Nanobody substitutions against a C-type lectin domain

A tryptophan on a strand, with several acidic side chains nearby, marks the site this nanobody faces on a C-type lectin domain-containing protein from Percomorphaceae. Every structure and outcome here is computed rather than measured, so effects on binding are informed guesses.

Target sequence: QNFYRWKKYMMEALVCLSLLQTGVSLDLRCSGPDWYEFADFCYKPFQDKKTWHDAQTACRNLGADLVSIHNQEEEDFLSLYSKGTSKWIGLKRNPTEGGYSWSDGTPVSHTNWGYGEPNDHEGREECVEMVSSTNGTFSWWNDLNCDAHQDWICRITKGKNPILPPVPPSPVPGK

Starting nanobody: QVQLQESGGGLVQAGGSLRLSCAASGNDFKYYKYGWYRQAPGKEREFVAAIRWNGGTRYADSVKGRFTISRDNAKNTVYLQMNSLKPEDTAVYYCASRAGAYWGQGTQVTVSS

The two are predicted to dock like this:
Amino acid sequence: QNFYRWKKYMMEALVCLSLLQTGVSLDLRCSGPDWYEFADFCYKPFQDKKTWHDAQTACRNLGADLVSIHNQEEEDFLSLYSKGTSKWIGLKRNPTEGGYSWSDGTPVSHTNWGYGEPNDHEGREECVEMVSSTNGTFSWWNDLNCDAHQDWICRITKGKNPILPPVPPSPVPGK
Amino acid sequence: QVQLQESGGGLVQAGGSLRLSCAASGNDFKYYKYGWYRQAPGKEREFVAAIRWNGGTRYADSVKGRFTISRDNAKNTVYLQMNSLKPEDTAVYYCASRAGAYWGQGTQVTVSS
């Protein structure tokens, strides 16, 4: 246990020193607590359970969007952060336009629909969760009522700092 | 954590009827879709019927017109009414939700010729 902690601290220190020596800006990394780096993006899982639309708003208030998923490697990465849970992802069926689209406007090119999914009924709003296996090694997508309350994942481009929530003030009388 | 419990299976003569029930735990039942699947000995599990949160239904071709899926959101229960049963309907019937994330233990249906 102490060997792994010492090795981890040493690796983190060496990486930090190397970045400072090379002049690489830390702004190109994921900033803020629990923003995880994968490829060109930073991802943050949330566990406060919201409807899909409230989760989308929460991500957008941070300068992010609900996560989009574009290949199996990205899927596998996100599944590991969701172990045994479900997370809202940014996919939604628009009742007026039909079809599924990503909240962030990126093209739908990768899909990972679970058993018997999706149901292509026109004119209905449907939102999508990623269901992750207990150990996080597999995931699949399920559509459901957008008013369900789920955890969610935000995504932001690397190099854009998320809007950090303000530090809570000391208790203010009468607020 | 969703728990699914099937009931209502049994032995029935060909041409007879059975109604299966699937009780689901939790307060969020009304937001999800549910499905019935079946597995005969030595065969792969196959789709039977599904029902969405808004009542929309889907059926396997082999059961259309004979089976009816329904739900009661007040009782957190999904039903499968099976009419005009045939020996080839003999199987363990499973309730499932969330694209196969949760499965019940199954209930045996046996149709004698």

Residues are numbered sequentially along each chain, not by an antibody scheme. Each step makes substitutions in the parent, the best nanobody so far, and is judged against it.

1. The predicted interface after Y31L is plausibly far less stable. In CDR1, the parent's Y31 lies against target N145, D147 and A148 and shares a backbone hydrogen bond with N145. The leucine variant cannot be placed reliably, which suggests that this patch suits the particular shape of tyrosine. Y31 stays.

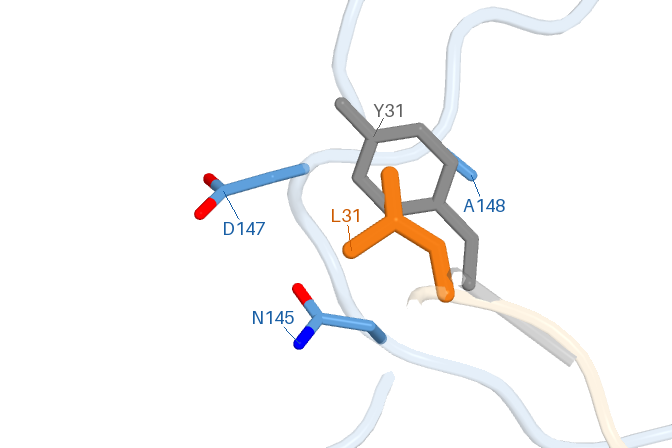
Y31L, with the old side chain in gray, the new one in orange and target N145, D147 and A148 in blue. The close-ups each come from a single predicted structure, whose polar contacts are dashed; the text counts only contacts that most of the models share.

2. R98Q probably makes no difference to predicted binding. In CDR3, R98 forms a salt bridge with target E129, a hydrogen bond to S86 and a backbone hydrogen bond to W140. Glutamine trades these for a backbone bond to target N142. The pose shifts, and binder D28 gains contacts with target A148 and H149, perhaps offsetting losses at binder Y32, Y37 and W53. The parent keeps R98.

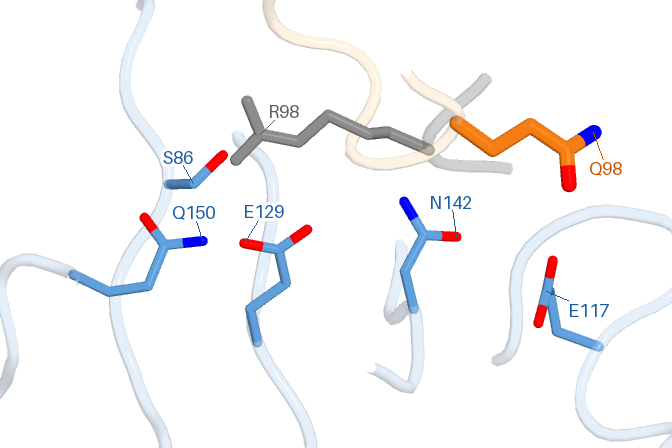
R98Q with target S86, E117, E129, N142 and Q150.

3. The computed binding outlook for R58S is likely negative. R58, in CDR2, only grazes target G116, yet the serine variant has no dependable pose. So slight a contact does not explain the loss, and R58 stays.

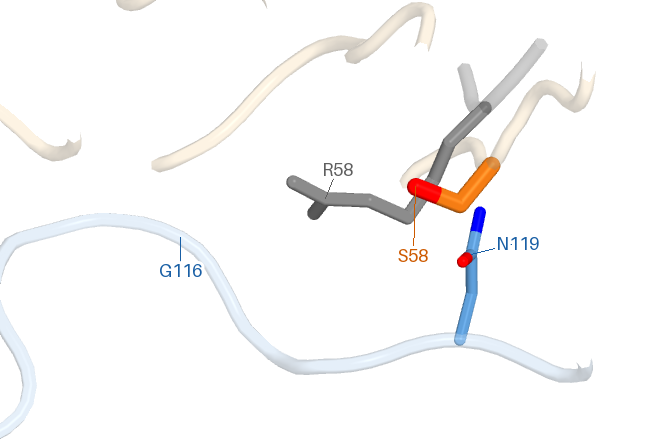
R58S with target G116 and N119.

4. A101G is modelled as a probable improvement on the target. The CDR3 alanine rests against target W140, whereas glycine hardly reaches it. Removing the methyl group may let the loop settle more comfortably beside the large ring, though the contacts alone do not account for the gain. A101G is carried forward.

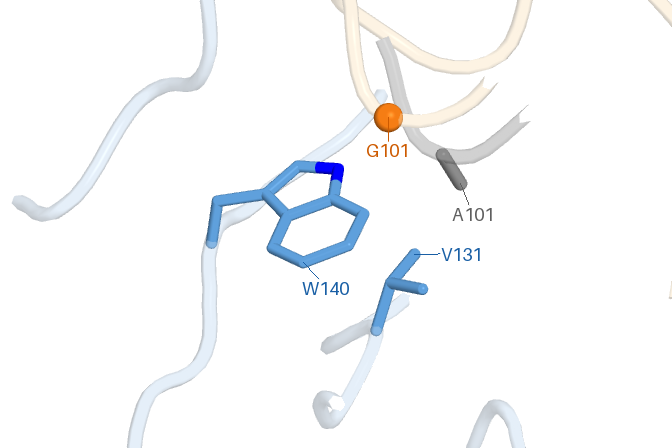
A101G with target V131 and W140.

5. After Y32F+R58K+A99V, the modelled interface is plausibly much less stable. In the parent, CDR1 Y32 touches target L144 and hydrogen-bonds to Q150, while binder R58 now meets target N119. CDR3 A99 fits against target G114, E117 and N142, with backbone bonds to Y115 and N142. The variant has no trustworthy pose. The missing hydroxyl, the shorter cation or the branched valine could each be responsible, and all three substitutions are dropped.

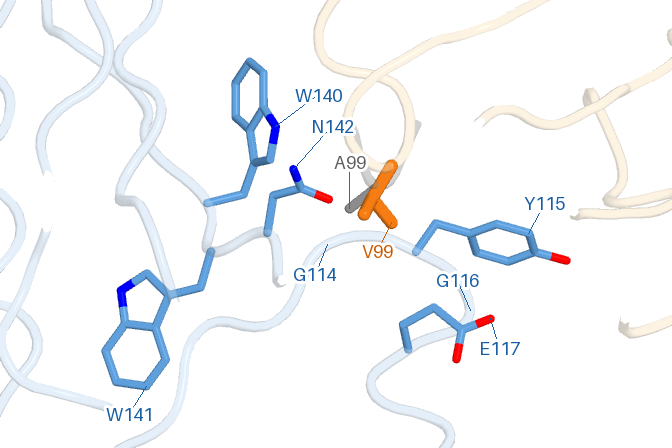
A99V with target G114, Y115, E117, W140 and N142.

6. Y31W probably impairs predicted binding. Tryptophan keeps the backbone bond to target N145 and covers the same N145, D147 and A148 patch, while binder Y32 gains a hydrogen bond to target E129. These contacts leave the decline unexplained. Since leucine also fares badly, neither hydrophobicity nor an aromatic ring alone seems sufficient, and Y31 remains.

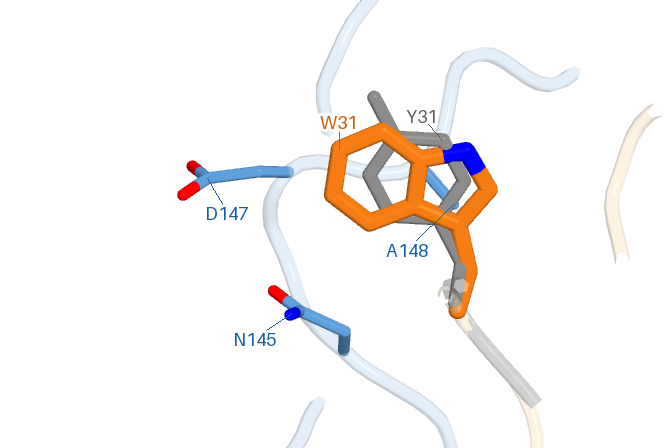
Y31W with target N145, D147 and A148.

7. For D28N, the predicted binding outlook is likely positive. The CDR1 aspartate merely brushes target H149, but asparagine lies against A148 and hydrogen-bonds to Q150 and the H149 backbone. A neutral amide can both donate and accept hydrogen bonds, which may suit this acidic site better than a carboxylate. Elsewhere, binder Y32 engages target E129 and binder Y102 meets target V131. The gain comes although binder R52 and R98 lose their salt bridges to target D143 and E129, respectively, and binder R58 leaves target N119. D28N joins the parent.

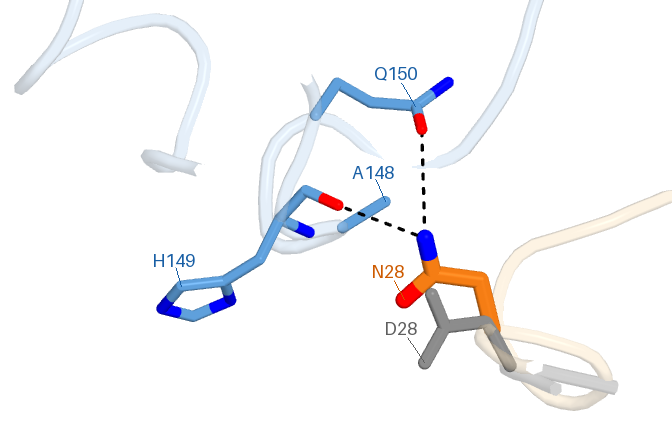
D28N with target A148, H149 and Q150.

8. G56R is computed to be a probable wash. The CDR2 glycine has no steady contact, while arginine reaches target E122 and forms a salt bridge. Binder R52 also regains its bridge to target D143, but binder N54 loses touch with target R124. The new charge pairs may only repay the cost of shedding water and ordering long side chains. The parent retains G56.

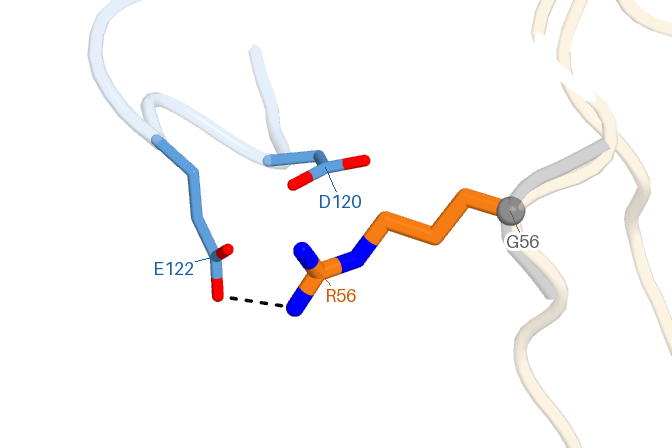
G56R with target D120 and E122.

9. With R98Y, the computed interface is plausibly far less stable. The parent's arginine still hydrogen-bonds to target S86 and, through its backbone, to W140. The tyrosine variant finds no convincing placement, possibly because a long, rigid aromatic side chain fits this space poorly. It is discarded.

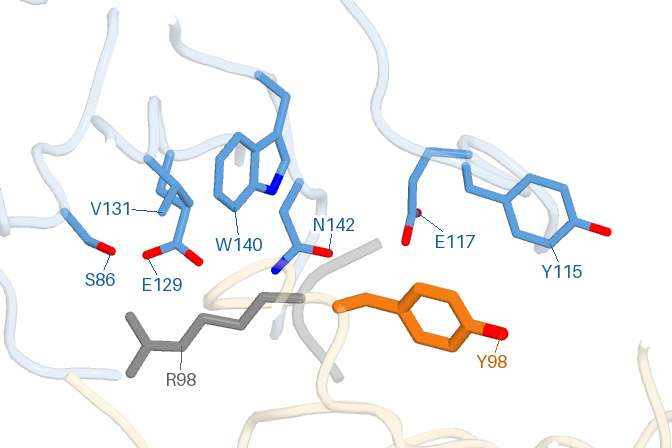
R98Y with target S86, E129, V131, W140 and N142.

10. A99L probably leaves modelled binding unchanged. Leucine repeats alanine's contacts with target G114, E117 and N142 and both backbone bonds, so the extra bulk appears to add little. Binder R98 recovers its salt bridge with target E129 and touches N142, while binder K33 loses its bridge to target E117 and binder N54 leaves target R124. A99 stays.

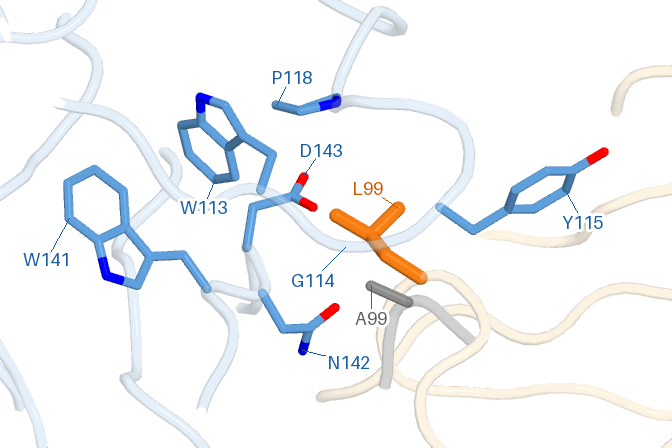
A99L with target G114, Y115, P118, W141 and N142.

11. The expected binding outlook for R98E is strongly negative. Arginine's bonds to target S86 and W140 give way to a complex too uncertain to interpret. A carboxylate near target E129 could be repelled, although the result with neutral tyrosine suggests that charge is not the only constraint. The parent is unchanged.

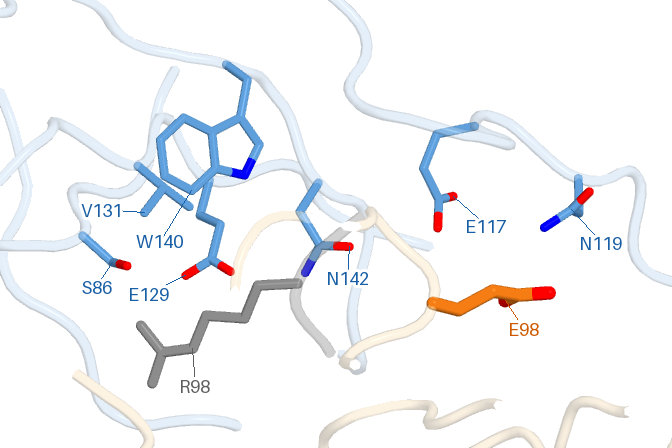
R98E laid onto the parent's pose, with target S86, E117, E129 and W140.

12. R98N is predicted to be a probable impairment, and a large one. No reliable pose shows what becomes of the bonds to target S86 and W140. Asparagine may be too short where glutamine is tolerated, though those two substitutions are made in different parents. R98 is retained.

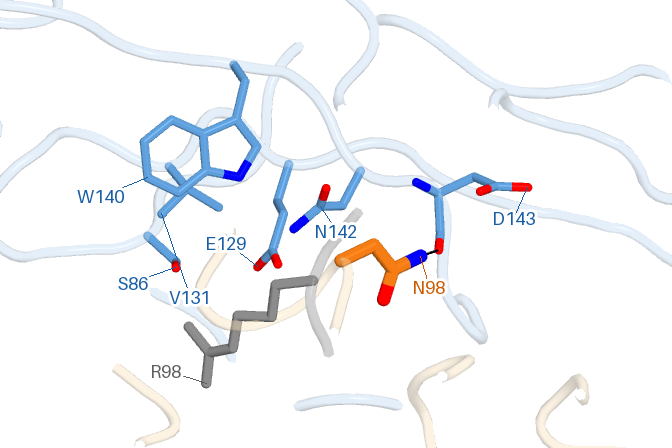
R98N with target S86, E129, W140, N142 and D143.

13. The modelled interface after R98S is plausibly much less stable. Serine touches target N142 but loses the bonds to S86 and W140, and neighbouring binder A99 lets go of target G114 and N142. New contacts from framework Q1 to target G84 and S132 do not compensate. A small side chain here may leave CDR3 poorly supported, and the substitution is dropped.

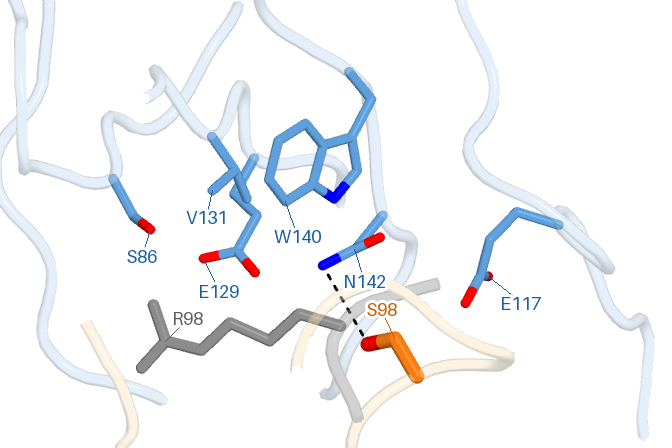
R98S with target S86, E129, V131, W140 and N142.

14. G100M probably improves predicted binding. The CDR3 glycine scarcely meets target Y115, whereas methionine settles against it. A flexible, sulfur-containing side chain is a good partner for an aromatic ring, which may explain the gain. Binder R52 adds a hydrogen bond to target N119, while framework Y37 leaves target Y115 and binder A99 loses its packing against target N142. G100M is carried forward.

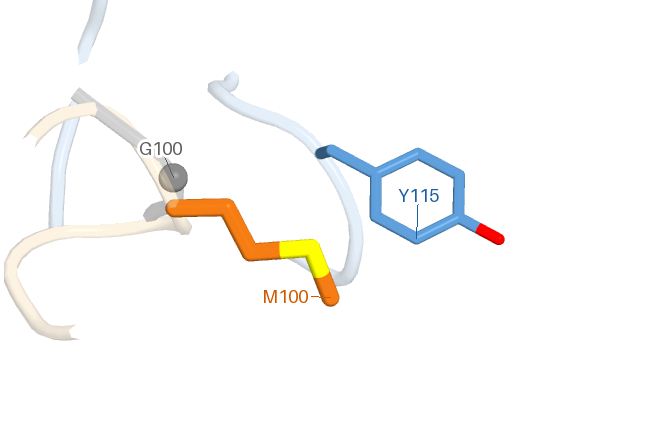
G100M with target Y115.

15. For N54S+R98H+Y102F, the computed binding outlook is likely positive. In CDR2, N54S exchanges contact with target R124 for a hydrogen bond to E122. In CDR3, H98 gives up the bond to target S86 but keeps the backbone bond to W140, and F102 covers target V131 and W140 as tyrosine does. Binder R52 gains packing against target E122, and binder A99 against target N142. Histidine may be large enough to support the loop without tyrosine's length, but no substitution can be credited alone. All three are kept.

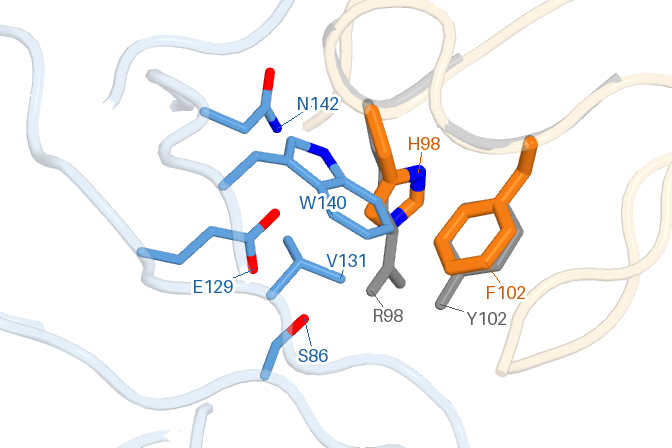
R98H+Y102F with target S86, E129, V131, W140 and N142.

The best design overall carries D28N+N54S+R98H+G100M+A101G+Y102F. It is predicted to bind far better than the starting nanobody, and its interface is modelled with confidence.

Final nanobody: QVQLQESGGGLVQAGGSLRLSCAASGNNFKYYKYGWYRQAPGKEREFVAAIRWSGGTRYADSVKGRFTISRDNAKNTVYLQMNSLKPEDTAVYYCASHAMGFWGQGTQVTVSS

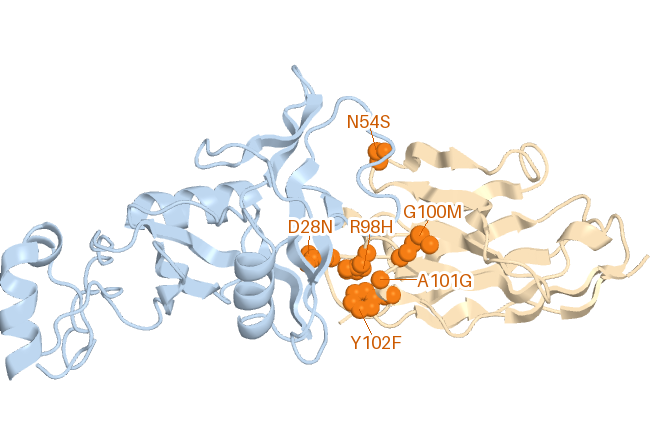
The whole final complex, with the target in pale blue, the binder in pale orange and the side chains that differ from the start as orange spheres.

The predictions favor a CDR3 that fits closely around target W140 and Y115. That means glycine at binder position 101, methionine at 100 against target Y115, and an aromatic ring at 102 against target V131 and W140. Binder positions 98 and 99 supply backbone hydrogen bonds. Alanine and leucine serve about equally at 99, while 98 accepts arginine, glutamine in the starting design, and histidine alongside N54S+Y102F.

In CDR1, they favor a neutral amide at 28 beside target A148 and H149, and tyrosine at 31 over target N145, D147 and A148. Binder K33 pairs with target E117 and D143, binder R52 with target E122 and E126, and binder Y32 and W53 lie against target L144. None of these four is varied alone, so the case for keeping their positive charges and rings rests on modelled contacts.

An added salt bridge from binder position 56 brings no predicted benefit. The predictions argue against leucine or tryptophan at 31, serine at 58, the combination Y32F+R58K+A99V, and tyrosine, glutamate, asparagine or serine at 98.